The starting design is a nanobody set against a translational machinery protein from Massilia eurypsychrophila.

Target sequence: MSFNNAVVWIDHTKAQVIHFNADAADSESMKTHSTHPHPHQRHGDTHANEDDNTRFFDDIAAALTDAQQILVVGPAQEKTVFVSHLTATMPALAEKIKAVETVDHPSNGELLAHARKYFVSAGGLR

Starting nanobody: EVQLVESGGGLVQAGGFLRLSCELRGSKLSTAIMAWFRQAPGKEREFVAGMLNIPFYAEFVKGRFTISRDNAKSTVYLQMSSLKPEDTAIYFCARAEELKNIEDAGAEHYWGRGTQVTVSS

Residues are numbered sequentially along each chain, not by an antibody scheme. Every structure and outcome here is computed, not measured in an assay.

The binder's CDR2 lies along a target strand that runs from A99 to T102. Binder P55 and Y57 make backbone hydrogen bonds to it, while I54, F56 and E59 rest against the strand and its surroundings. From CDR3, binder E103 forms a salt bridge with K79 in a target helix.

## Design 1: F56->Y

With F56->Y in place, predicted binding is weaker than for the current lead, the starting design. Both rings pack on target T80 and V100, and the binder even gains contacts from L99 to T80 and from E103 to T102. The contacts do not explain the loss, though the added hydroxyl may be costly to bury.

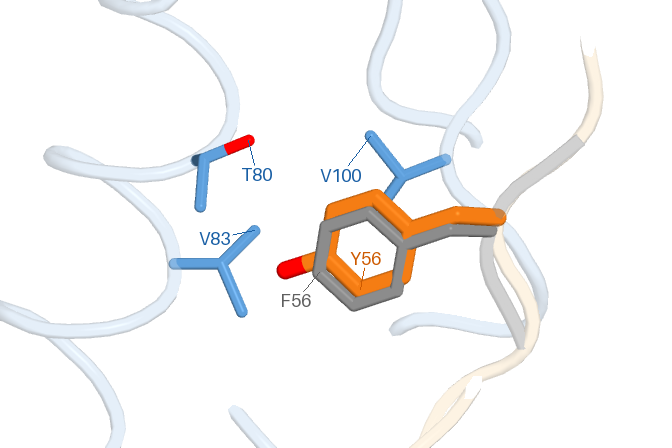
F56->Y near target T80, V83 and V100, with the old side chain gray, the new one orange and target residues blue. Only one of the repeated predictions is pictured each time, with dashes for its possible hydrogen bonds; the text goes by what most predictions agree on, which may be fewer bonds.

## Design 2: E59->L + L99->R + K100->Y

Carrying E59->L + L99->R + K100->Y, the binder is predicted to bind far worse than the current lead. Beforehand, binder E59 rests on target T102, while L99 and K100 graze the helix around T80. The variant has no reliable pose, and no single swap can be blamed.

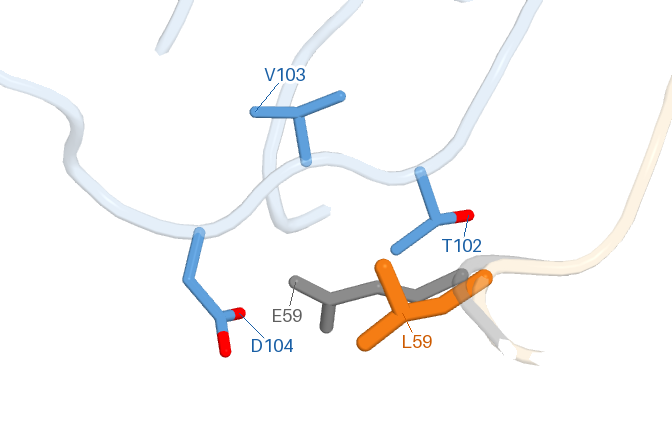
E59->L beside target T102, V103 and D104.

## Design 3: Y57->M

For Y57->M, modelled binding gets worse. Methionine keeps the backbone hydrogen bonds to target V100 and T102 but loses tyrosine's packing on A99 and E101. A broad ring probably covers this strand better than a thin, flexible chain.

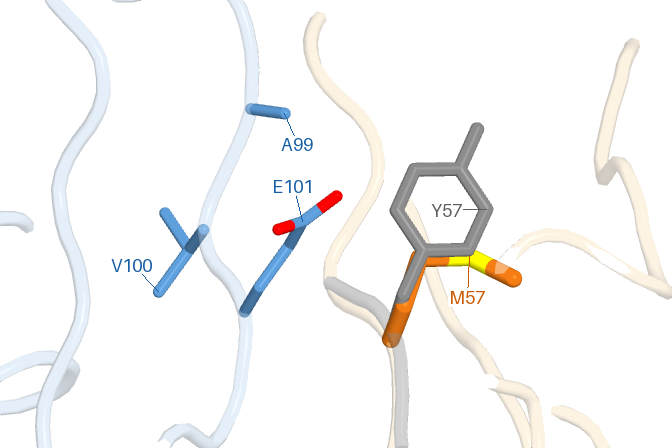
Y57->M against target A99, V100 and E101.

## Design 4: Y57->G

Edited by Y57->G, the binder is expected to bind much less strongly, and it cannot be placed with confidence. Glycine leaves no side chain to cover target A99 and E101. Its flexibility may also loosen the backbone that pairs with the strand.

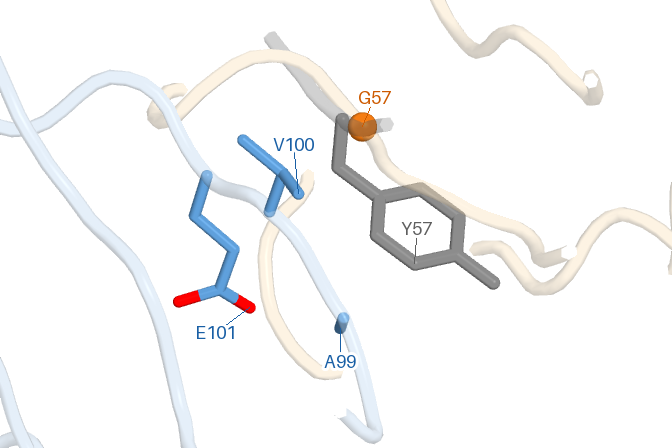
Y57->G laid onto the current lead's pose, by target A99, V100 and E101.

## Design 5: N53->S

The predicted effect of N53->S is about neutral. Neither small polar residue touches the target steadily. Binder Y57 loses its packing on target E101, so that contact alone appears not to be decisive. The swap is not kept.

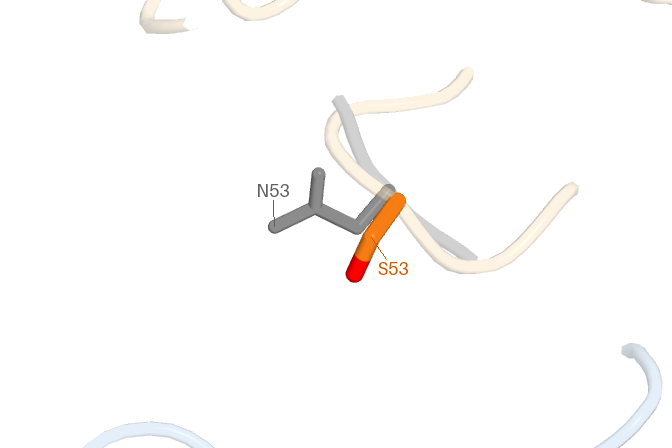
N53->S, with no target residue close enough to draw.

## Design 6: I54->D + P55->L + E103->N

Computed affinity falls sharply with I54->D + P55->L + E103->N, and no dependable pose emerges. The swaps put a charge where binder I54 meets nonpolar target I97 and A99, remove the rigid proline lying on K98 and A99, and take away the charge that pairs with K79. Any of these could contribute.

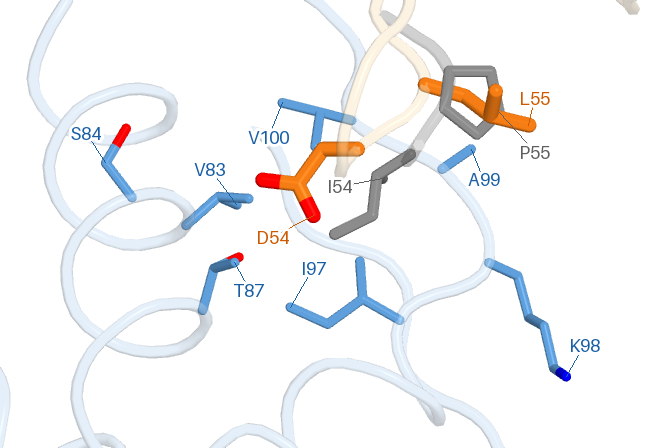
I54->D + P55->L laid onto the current lead's pose, near target I97, K98, A99 and V100.

## Design 7: A58->G

With A58->G, predicted binding is stronger than for the current lead. Position 58 only brushes target T102 either way, but binder Y57 gains a backbone hydrogen bond to T102, and E103 gains a hydrogen bond to T80. Glycine may let the backbone settle more comfortably against the strand. This design becomes the current lead.

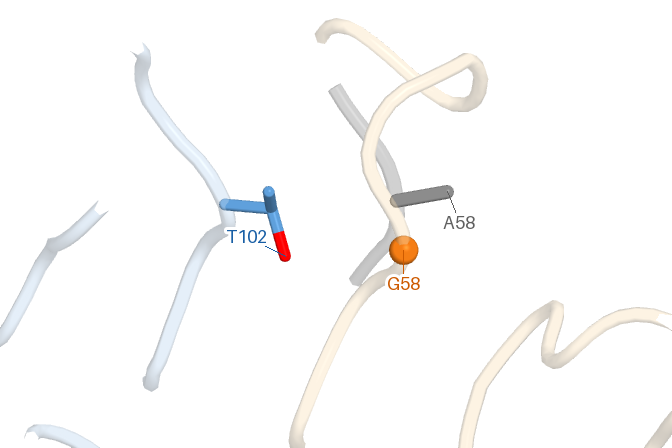
A58->G next to target T102.

## Design 8: A107->G

Carrying A107->G, the binder is predicted to bind much like the current lead. This CDR3 position has no steady target contact with or without its methyl group, which likely explains the indifference. Alanine stays.

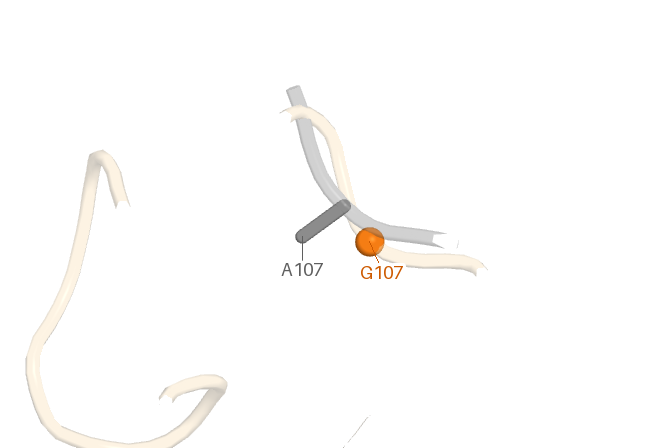
A107->G, with no target residue within drawing range.

## Design 9: F56->Y

When F56->Y is made alongside G58, modelled binding gets worse. In the current lead, binder F56 packs on target T80, V83 and V100, whereas tyrosine misses V83. Binder E103 gains a hydrogen bond to T102, but the two bonds that arrived with G58 disappear, as does packing of binder L99 on target S84. The hydroxyl seems to fit poorly in this largely nonpolar site.

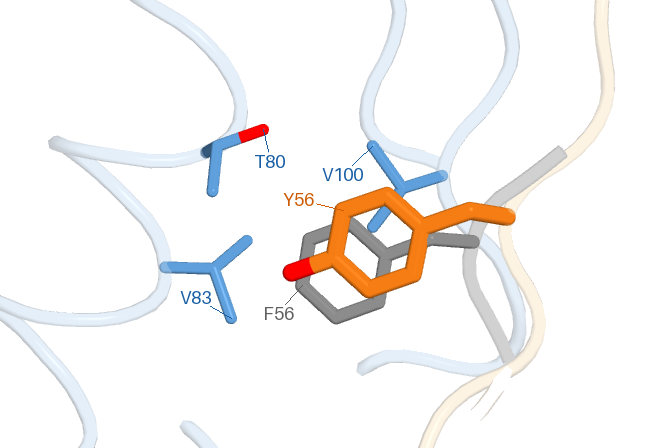
F56->Y among target T80, V83 and V100.

## Design 10: F56->Y + K100->T + E103->Q

Given F56->Y + K100->T + E103->Q, the binder is expected to bind far less strongly. Tyrosine again misses target V83, and threonine, like lysine, only skims the helix. Neutral Q103 hydrogen-bonds to target T102, giving up the salt bridge with K79 and the bond to T80. The drop exceeds that for tyrosine alone, plausibly through the lost charge pair, although threonine could share the responsibility.

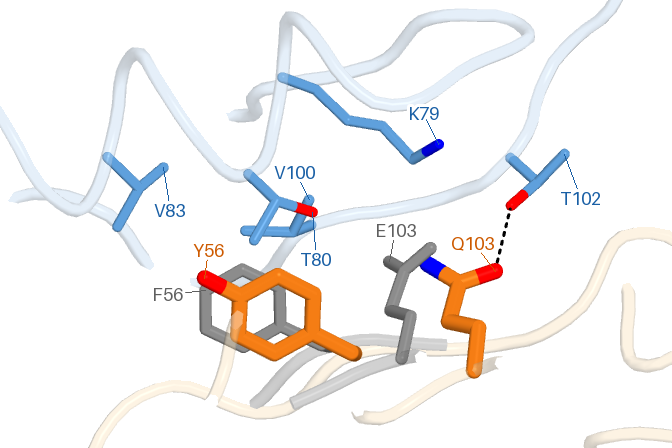
F56->Y + E103->Q with target K79, T80, V83, V100 and T102.

## Design 11: T31->S + I33->V + K100->L

The computed effect of T31->S + I33->V + K100->L is favorable. Neither CDR1 position holds a steady target contact, before or after. Where binder K100 grazed the helix, leucine packs on target T80 and V81 and makes a backbone hydrogen bond to Q77. The two bonds that arrived with G58 are lost.

A nonpolar side chain suits the methyl groups of T80 and V81, so leucine is a plausible source of the gain, but it is not tested alone. All three swaps pass into the current lead.

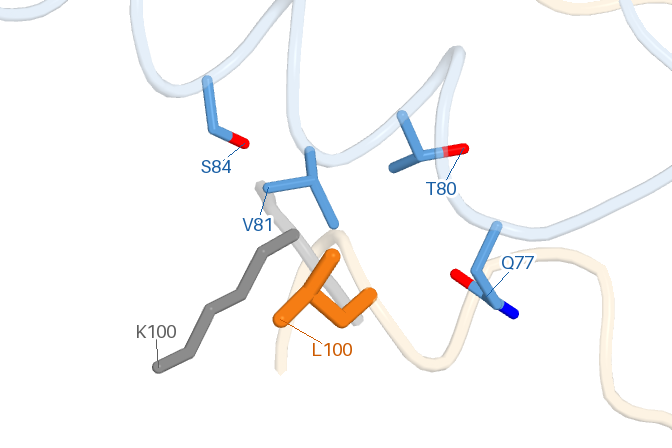
K100->L against target Q77, T80, V81 and S84.

## Design 12: P55->V + F56->A + L100->F

Predicted affinity drops steeply with P55->V + F56->A + L100->F, leaving no trustworthy pose. The binder loses its proline at the strand and the ring that reaches target T80, V83 and V100. It also presents a bulkier group to T80 and V81. These effects cannot be separated.

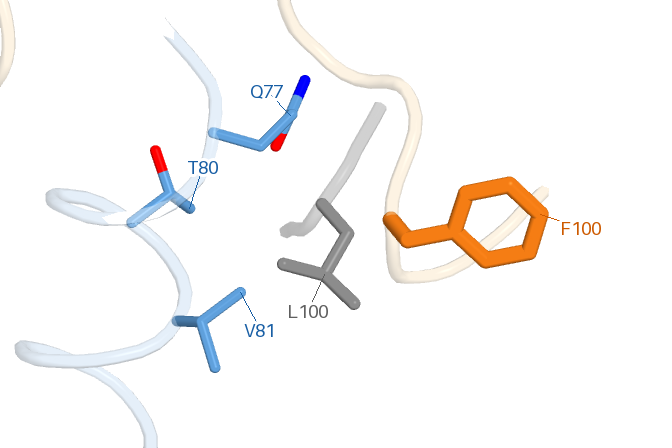
L100->F laid onto the current lead's pose, beside target Q77, T80 and V81.

## Design 13: I54->F + Y57->L + E59->K

With I54->F + Y57->L + E59->K in place, predicted binding is weaker than for the current lead. Binder F54 keeps target I97 and trades A99 for V83 and V100, while neighboring P55 slips off K98. Leucine at 57 retains the backbone bonds and E101 but loses A99, and K59 still rests on T102. Thinner coverage of K98 and A99 may be the cost, though no swap is isolated.

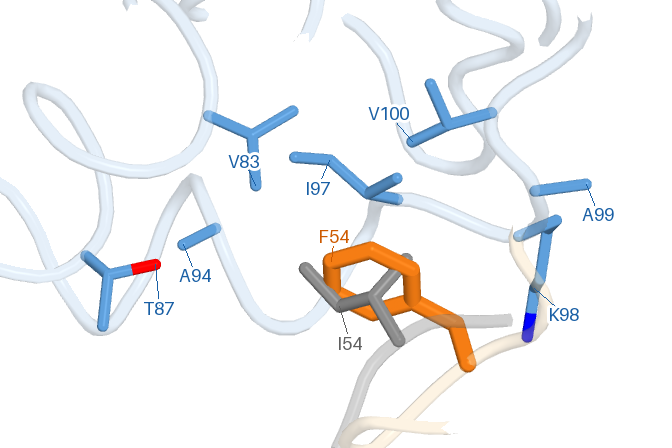
I54->F near target V83, I97, K98, A99 and V100.

## Design 14: L52->N

Carrying L52->N, the binder is predicted to bind better than the current lead. Neither residue contacts the target steadily, and the only new feature, binder E59 approaching the like-charged target D104, should not help. The contacts leave this gain unexplained. N52 joins the current lead.

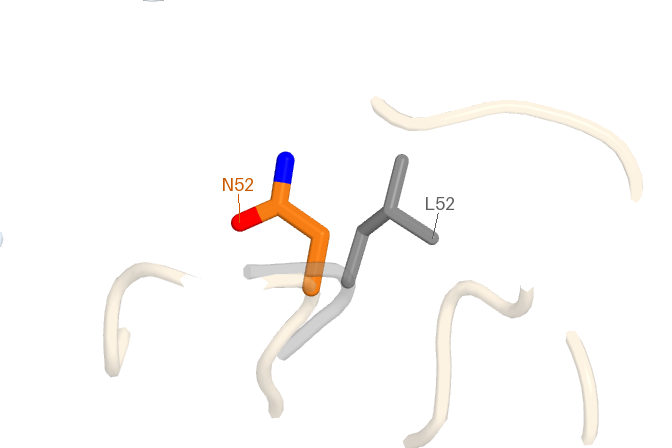
L52->N, with no target residue near enough to show.

## Design 15: Y57->T + L99->K + E103->Q

For Y57->T + L99->K + E103->Q, modelled binding gets much worse, and the pose is uncertain. The swaps remove the ring over target A99 and E101, put a charge where binder L99 packs on T80, and neutralize the partner of K79. Each is a possible cause.

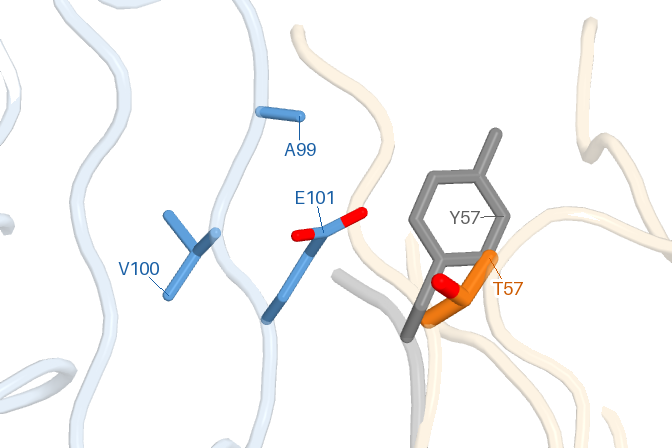
Y57->T laid onto the current lead's pose, by target A99, V100 and E101.

## Design 16: F56->L

Edited by F56->L, the binder is expected to bind far less strongly. Leucine keeps target V100 but loses T80 and V83, and an extra backbone hydrogen bond from binder Y57 to T102 does not compensate. Being nonpolar is apparently not enough here, since the side chain must also reach from strand to helix.

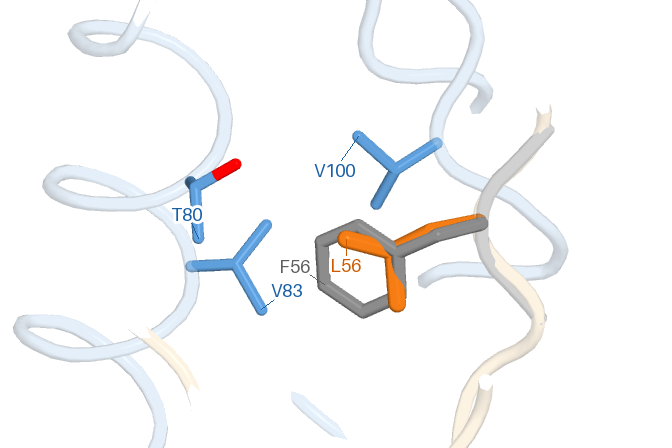
F56->L facing target T80, V83 and V100.

## What the target wants

Design 14 is the best overall, carrying T31->S + I33->V + L52->N + A58->G + K100->L. It is predicted to bind far better than the starting design, with a confidently modelled interface.

Final nanobody: EVQLVESGGGLVQAGGFLRLSCELRGSKLSSAVMAWFRQAPGKEREFVAGMNNIPFYGEFVKGRFTISRDNAKSTVYLQMSSLKPEDTAIYFCARAEELLNIEDAGAEHYWGRGTQVTVSS

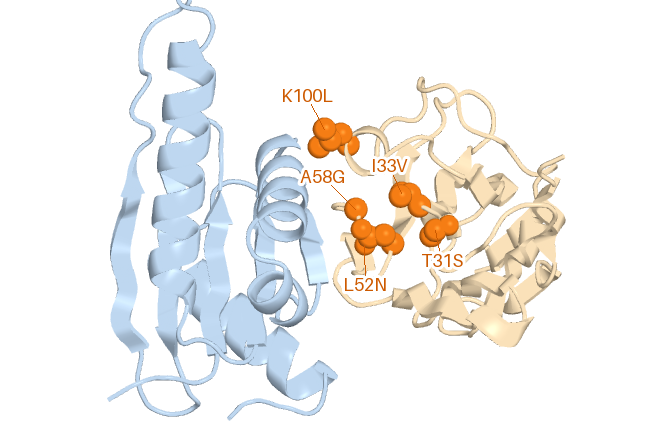
The final complex, with the target pale blue, the binder pale orange and side chains that differ from the start as orange spheres.

The predictions favor a binder that pairs its backbone with target V100 and T102, through P55 and Y57, while covering the nearby helix. The clearest side-chain preferences are phenylalanine at binder 56, spanning target T80, V83 and V100, and tyrosine at 57, lying over A99 and E101. Glycine at 58 and asparagine at 52 also help, apparently indirectly.

Evidence from combined swaps is less certain. It favors keeping binder I54 and P55 against target I97 to A99, leucines at 99 and 100 against the helix, and an acidic residue at 103 opposite K79.

The predictions argue against adding a hydroxyl to the ring at 56, replacing either aromatic ring with a smaller or nonaromatic side chain, and combinations that put charge on nonpolar contacts or remove the salt bridge.